Client: The target is limonene-1,2-epoxide hydrolase: MTNIPAVRAFCEAWTSRDAEKIAALMTEDCFYHNVPMEPVVGRPAITQFIRGFLGDAQTVDFEILSIAEAEDGTVLTERVDHFDYGGRRVALPVMGSFKLKDGLVARWLDYFDMAPFAGAAAE

The starting nanobody, numbered sequentially, is: QVQLQESGGGLVQPGGSLRLSCAASGLTKGFKVMGWFRQAPGKEREFVAMILKLFGYTDYADSVKGRFTISRDNGKNTVYLQMDSLKPEDTAVYYCAASDDLVGDWGNPGEYDSWGQGTQVTVSS

Co-folded model of the target and the binder:
């Protein structure tokens, strides 16, 4: 039995743009970390974060390019996350790491570059 | 049209704390970036902190990292600057700035479209 189907279903749930539906696929104490930012811990805080993002972003589509499961059950995804934001179509390359507990996402890390949006302070 | 109004400045002892607020009005959808800058007498306006609406991304000047925290109120066009462990060298007029551009070099004051009037912060014994 693999965790890959659960992670695919989690990524697909974002197209519904329903924050409660997405958060229901996560554990109560889930650790959610968009790595360039501070982590968000716990389903209530995560639901609020997702709702805020979805209020600004339209037509969300997490395109999985590659997906793999490690020996410990961790699922790794190579994705392009698509959404409309501020009148522009964004295509954000993301590497994701998912740990599951009882079929629910318990820890979700997304690695991506914010420099295109924030400018290169260190260049 | 766009109005930025700072508040929360004042006199505080070294090691103390202040919380600055900046309320934006005149836009219906809010700013995509808001930032804080400061200017001491005889010096250029320098970057302090910024926050993007996208994902809540934040960045700070090296001189304030670990001491200052920028945050944004959900559903409001209000940004905050929590200033802890204040030092005499933090004495300056603090300005709120904002832009509706999606992309820019937000450490550069020239990238911002709107500015507040400033609020004085004085750190002295």
């Amino acid at each position: 039995m693999t965790n890959i189907p659960a992670v695919r279903a989690f990524c697909e749930a974002w197209t519904s743009r329903d924050a409660e539906k997405i958060a229901a696929l996560m554990t109560e104490d889930c650790f959610y970390h968009n790595v360039p930012m501070e982590p968000v811990v716990g389903r209530p805080a995560i639901t609020q974060f997702i709702r805020g993002f979805l209020g600004d972003a339209q037509t969300v589509d997490f395109e999985i390019l590659s997906i793999a499961e490690a020996e410990d059950g961790t699922v790794l995804t190579e994705r392009v996350d698509h959404f409309d934001y501020g009148g522009r179509r964004v295509a954000l390359p993301v590497m994701g790491s998912f740990k599951l507990k009882d079929g629910l996402v318990a820890r979700w890390l997304d690695y991506f570059d914010m420099a295109p949006f924030a400018g290169a302070a260190a260049e | 049209q766009v109005q930025l109004q700072e508040s929360g400045g004042g006199l505080v002892q070294p090691g103390g704390s202040l919380r600055l607020s900046c309320a934006a009005s005149g836009l219906t959808k809010g700013f995509k970036v808001m930032g804080w800058f400061r200017q001491a007498p005889g010096k250029e306006r320098e970057f302090v902190a910024m926050i993007l609406k996208l994902f809540g991304y934040t960045d700070y000047a090296d001189s304030v990292k670990g001491r200052f925290t920028i945050s944004r109120d959900n559903g409001k066009n209000t940004v905050y600057l929590q200033m802890d462990s204040l030092k005499p060298e933090d004495t300056a007029v603090y300005y709120c700035a904002a832009s509706d551009d999606l992309v820019g070099d937000w450490g550069n004051p020239g990238e911002y479209d709107s500015w507040g009037q400033g609020t004085q912060v004085t750190v002295s014994s």

Consultant: All structures and binding outcomes here are computed predictions, and none has been tested experimentally.

Client: The first trial puts glutamine in place of Lys32 and alanine in place of Val33, in the binder's CDR1. What happens?

Consultant: Predicted binding is stronger. Lys32 rests against target Tyr85 and Gly86, which glutamine only grazes, and position 33 has no stable contact either way. In CDR3, binder Gly104 gains a backbone hydrogen bond with target Phe117. Neither mutation can be credited alone, and both enter the parent sequence.

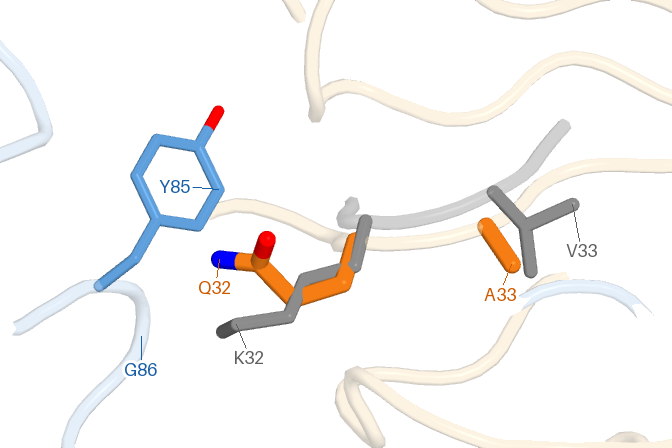
Gln32 and Ala33 near target Tyr85 and Gly86, with old side chains gray, new ones orange and target residues blue. Dashes in these pictures mark polar contacts in a single prediction; the description keeps to bonds found in a majority of the models.

Client: What about leucine in place of Gly104?

Consultant: Predicted binding is much weaker, with no reliable pose. Glycine's backbone pairs with target Phe117, and that close approach may leave little room for a side chain. Glycine stays.

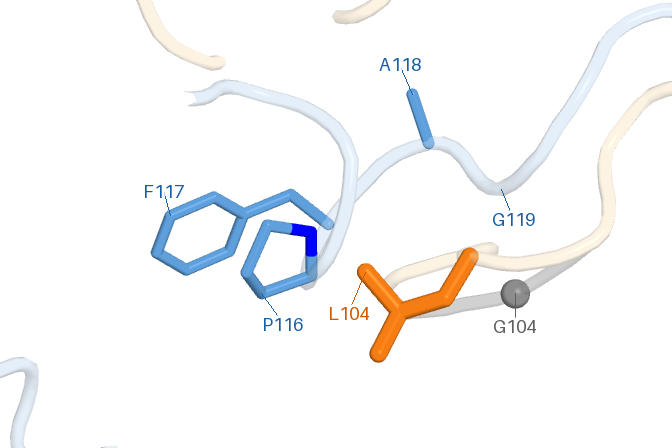
Leu104 overlaid on the parent's pose, beside target Pro116, Phe117, Ala118 and Gly119.

Client: And valine in place of Leu54 with serine in place of Tyr57, in CDR2?

Consultant: Predicted binding is sharply reduced, and the docking becomes uncertain. Leu54 nestles against target Phe83, Tyr85 and Phe117, while Tyr57 covers Pro36, Met37, Met114 and Ala118. Smaller side chains probably leave these hydrophobic surfaces poorly covered, though either mutation could be responsible. Neither is kept.

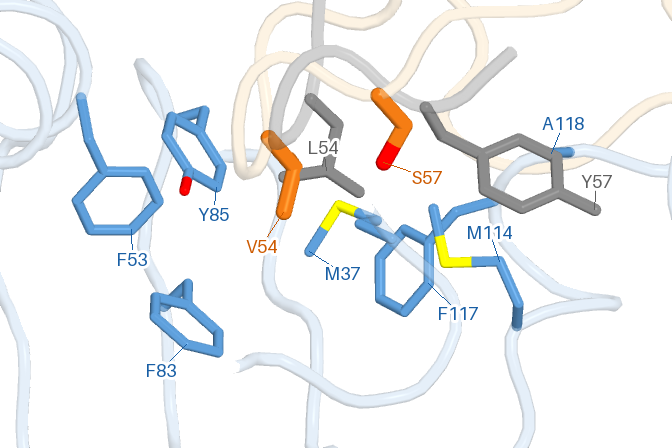
Val54 and Ser57 with target Met37, Phe83, Tyr85, Met114 and Phe117.

Client: Next come leucine in place of Gln32, aspartate in place of Lys53 and threonine in place of Asp101.

Consultant: Together they give weaker predicted binding. Leu32 gains packing against target Tyr85 and Arg88, but binder Lys53 loses its salt bridge to target Asp56, leaving two negative charges close together. Thr101 touches target Arg88 without Asp101's salt bridge, and Gly104's hydrogen bond disappears. The lost charge pairs plausibly outweigh the new packing, and the parent sequence stands.

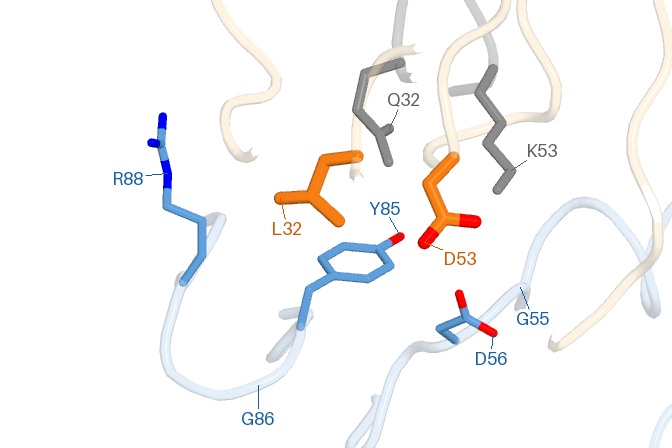
Asp53 and Leu32 near target Asp56, Tyr85, Gly86 and Arg88.

Client: How about arginine in place of both Leu102 and Gly107, in CDR3?

Consultant: This pair makes predicted binding far weaker, leaving no dependable pose. Leu102 lies against target Tyr85, Arg88 and Phe117, so arginine would bring positive charge beside Arg88. Gly107 has no lasting target contact, but replacing it could disturb the loop. Both mutations are dropped.

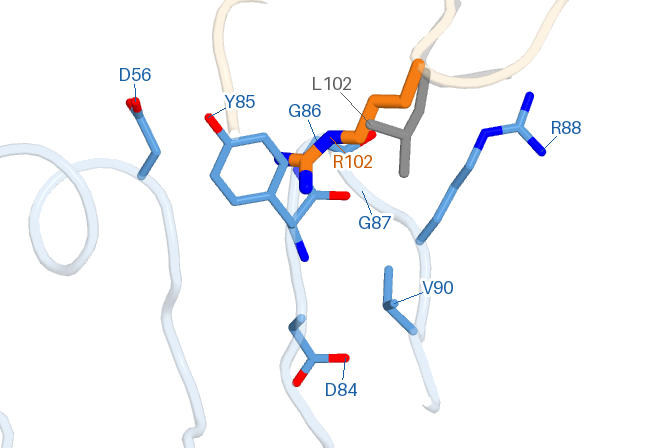
Arg102 overlaid on the parent's pose, near target Tyr85, Arg88 and Val90.

Client: What does serine in place of Asp105 do?

Consultant: Predicted binding is improved. Aspartate only brushes target Ala118, Gly119 and Ala120, whereas serine hydrogen-bonds to the backbone of Ala120. Binder Gln32 also settles against target Gly86. A small hydroxyl seems able to use this exposed backbone, and Ser105 joins the parent sequence.

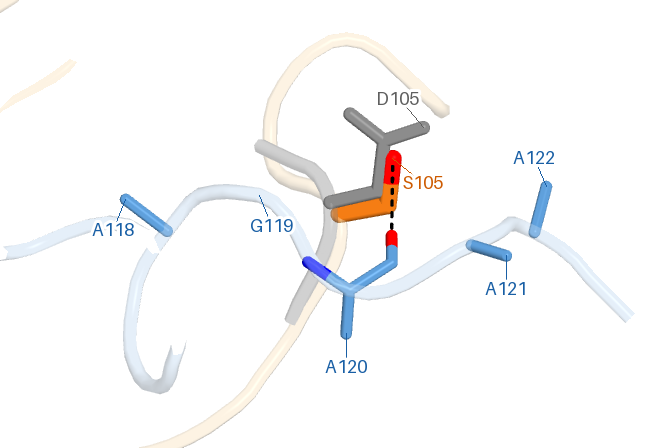
Ser105 beside the target stretch from Ala118 to Ala122.

Client: Now isoleucine in place of Val103, with leucine in place of Gly104?

Consultant: The result is much weaker predicted binding. Val103 contacts target Arg88 and Phe117, but Ile103 holds neither, and Leu104 lacks glycine's hydrogen bond. Binder Leu54 and Leu102 also lose Phe117. Leu104 is the likelier cause, since it is harmful alone. The pair is discarded.

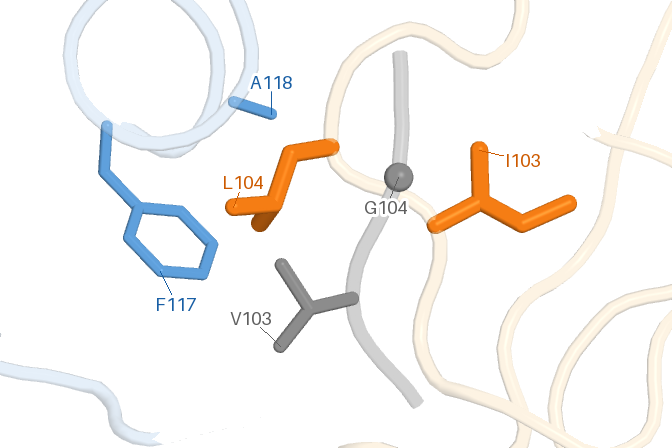
Leu104 and Ile103 near target Phe117 and Ala118, with the parent overlaid on the new pose.

Client: Suppose we put isoleucine in place of both Phe31 and Val103, and aspartate in place of Ser105.

Consultant: Predicted binding comes out stronger. Position 31 makes no regular target contact before or after, Ile103 keeps valine's contacts with target Arg88 and Phe117, and Asp105 gives up serine's hydrogen bond. These contacts don't explain the gain, although Ile103 is evidently tolerated beside Gly104. All three are carried forward.

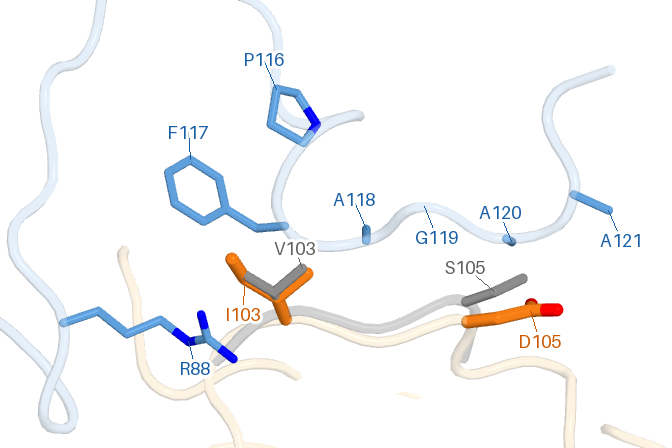
Ile103 and Asp105 with target Arg88, Phe117 and Gly119 through Ala121.

Client: What about methionine in place of Phe55, in CDR2?

Consultant: Predicted binding is greatly reduced, and no trustworthy pose emerges. Phe55 sits among target Met37, Phe53, Leu92, Phe112 and Met114. Methionine is also hydrophobic, so this pocket may need the shape and rigidity of a ring. Phenylalanine remains.

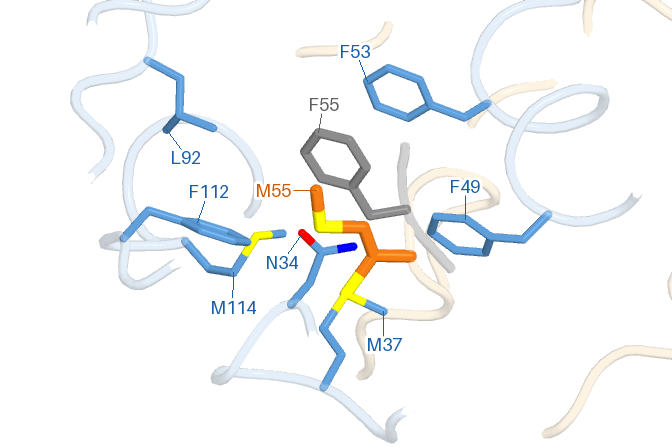
Met55 among target Met37, Phe53, Leu92, Phe112 and Met114.

Client: And aspartate in place of Gln32?

Consultant: That leaves predicted binding far weaker. Glutamine touches target Gly86, while the shorter, negatively charged aspartate keeps no consistent contact. So small a loss hardly explains so large a drop. Gln32 is retained.

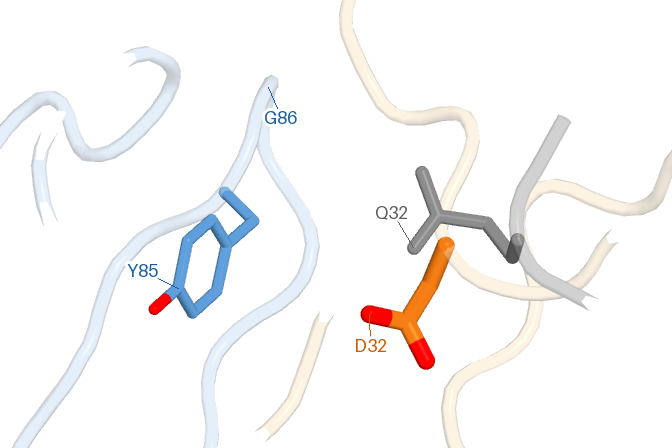
Asp32 near target Tyr85 and Gly86.

Client: How does methionine in place of Gly104 fare?

Consultant: Predicted binding is much reduced. The backbone hydrogen bond with target Phe117 survives, and binder Trp106 gains packing there, but binder Tyr57 loses target Ala118. Preserving that bond is therefore not enough, and glycine's small size or backbone flexibility may matter. The parent sequence keeps it.

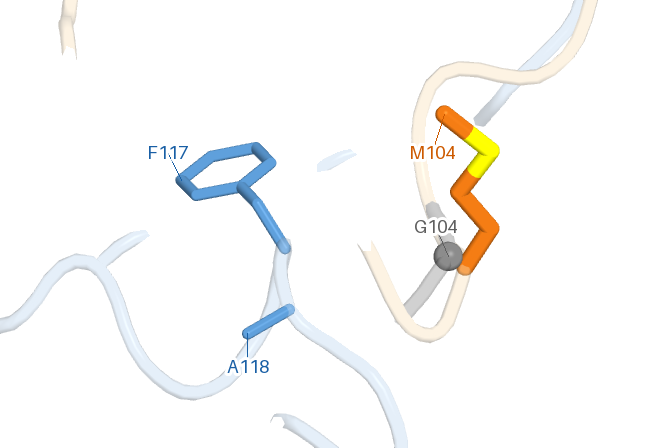
Met104 beside target Phe117 and Ala118.

Client: Next are lysine in place of Phe55 and threonine in place of Asp105.

Consultant: With these, predicted binding is far weaker. Lysine hydrogen-bonds to target Asn34 and forms salt bridges with Asp81 and Asp110, but lies near Arg79's positive charge and loses Met37 and Met114. Thr105, like aspartate, only skims the target. The salt bridges may not repay burying a charge and removing the ring, though lysine's effect isn't isolated. Neither mutation is adopted.

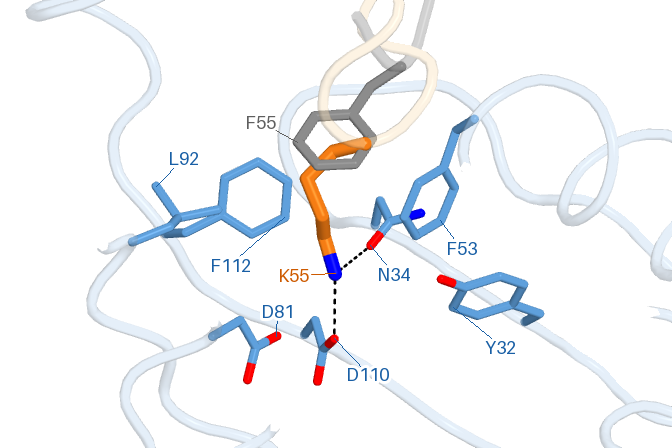
Lys55 among target Asn34, Phe53, Asp81, Leu92, Asp110 and Phe112.

Client: What of phenylalanine in place of Tyr57, with tyrosine in place of Gly104?

Consultant: Predicted binding is heavily reduced, with no convincing pose. Phenylalanine retains the ring that meets target Met37, Met114 and Ala118, while tyrosine adds bulk where the binder's backbone meets Phe117. The other substitutions at 104 make Tyr104 the stronger suspect, but Phe57 isn't cleared. Both are set aside.

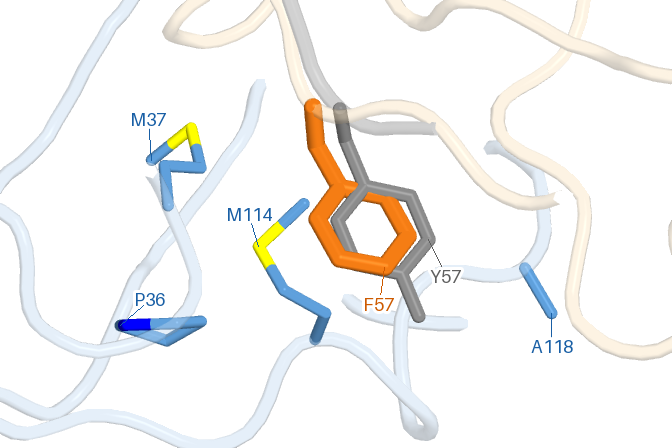
Phe57 with target Pro36, Met37, Met114 and Ala118.

Client: And aspartate in place of Leu54?

Consultant: Much weaker binding is predicted, without a settled pose. Leucine fits against target Phe83, Tyr85 and Phe117, and its backbone hydrogen-bonds to Tyr85. A carboxylate would probably shed water among those rings with little compensation. Leucine stays.

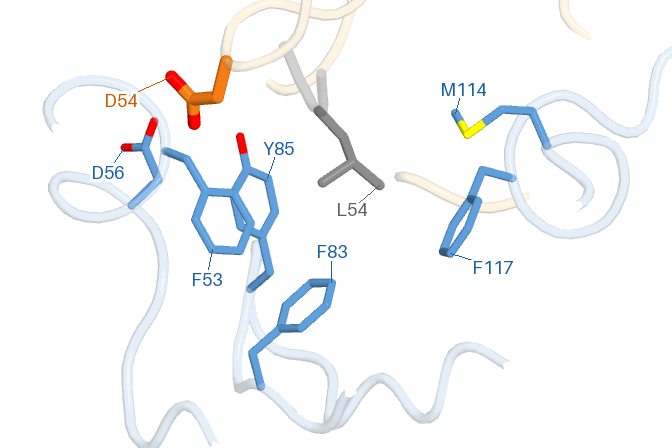
Asp54 overlaid on the parent's pose, among target Phe53, Phe83, Tyr85 and Phe117.

Client: What happens with tyrosine in place of Phe55?

Consultant: Predicted binding is reduced, though less severely than with methionine. The ring keeps most of its neighbors, adding target Asn34 and Phe83 but losing Met114. Binder Leu54 loses target Phe83, and binder Leu102 loses Phe117. The extra hydroxyl may shift the fit, so Phe55 is kept.

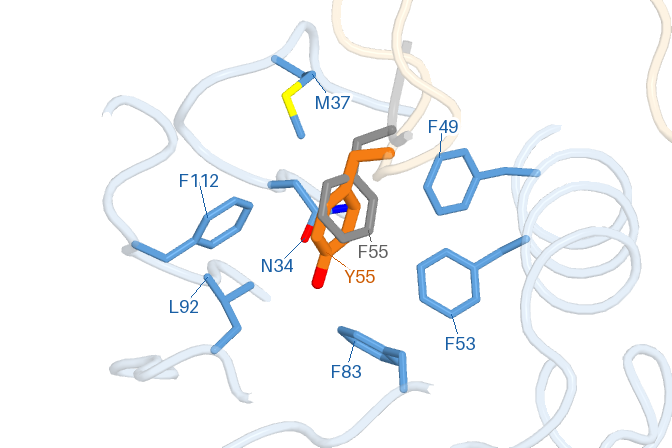
Tyr55 among target Asn34, Met37, Phe53, Phe83, Leu92 and Phe112.

Client: Which design is best overall?

Consultant: The one carrying Ile31, Gln32, Ala33 and Ile103, with position 105 back at aspartate. Its predicted binding is far stronger than the starting nanobody's, with moderate confidence in the modelled interface. Its sequence is: QVQLQESGGGLVQPGGSLRLSCAASGLTKGIQAMGWFRQAPGKEREFVAMILKLFGYTDYADSVKGRFTISRDNGKNTVYLQMDSLKPEDTAVYYCAASDDLIGDWGNPGEYDSWGQGTQVTVSS

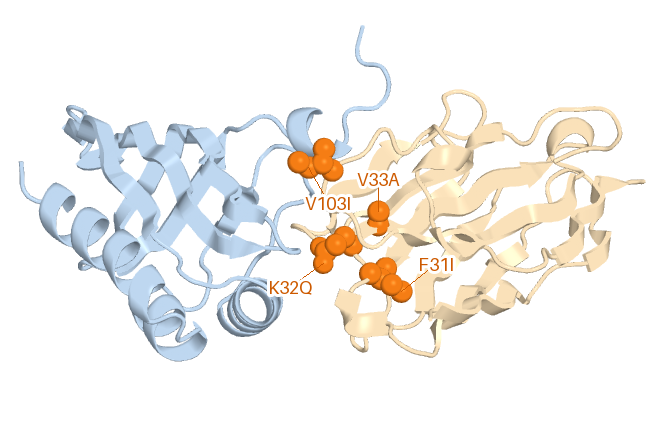
The whole final complex, target pale blue and binder pale orange, with side chains that differ from the start as orange spheres.

Client: So what does this target want from a binder?

Consultant: The predictions favor a hydrophobic CDR2 core: Phe55 in the pocket around target Phe53, Leu92 and Phe112, Leu54 against target Phe83 and Tyr85, and Tyr57 over target Met37 and Met114. Target Phe117 is a hub, met by binder Leu52, Leu54, Leu102 and Ile103, with its backbone hydrogen-bonded to binder Gly104 and Trp106.

Around that core, they favor complementary charges, with binder Lys53 and framework Lys76 facing target Asp56, and binder Asp101 facing target Arg88. Glutamine suits binder position 32, and serine or aspartate can serve at 105.

They disfavor bulk at binder position 104, aspartate at 32 or 54, and every replacement tried for Phe55. Shrinking 54 and 57, or placing like charges beside target Asp56 or Arg88, also looks unfavorable, although that evidence comes from combined mutations.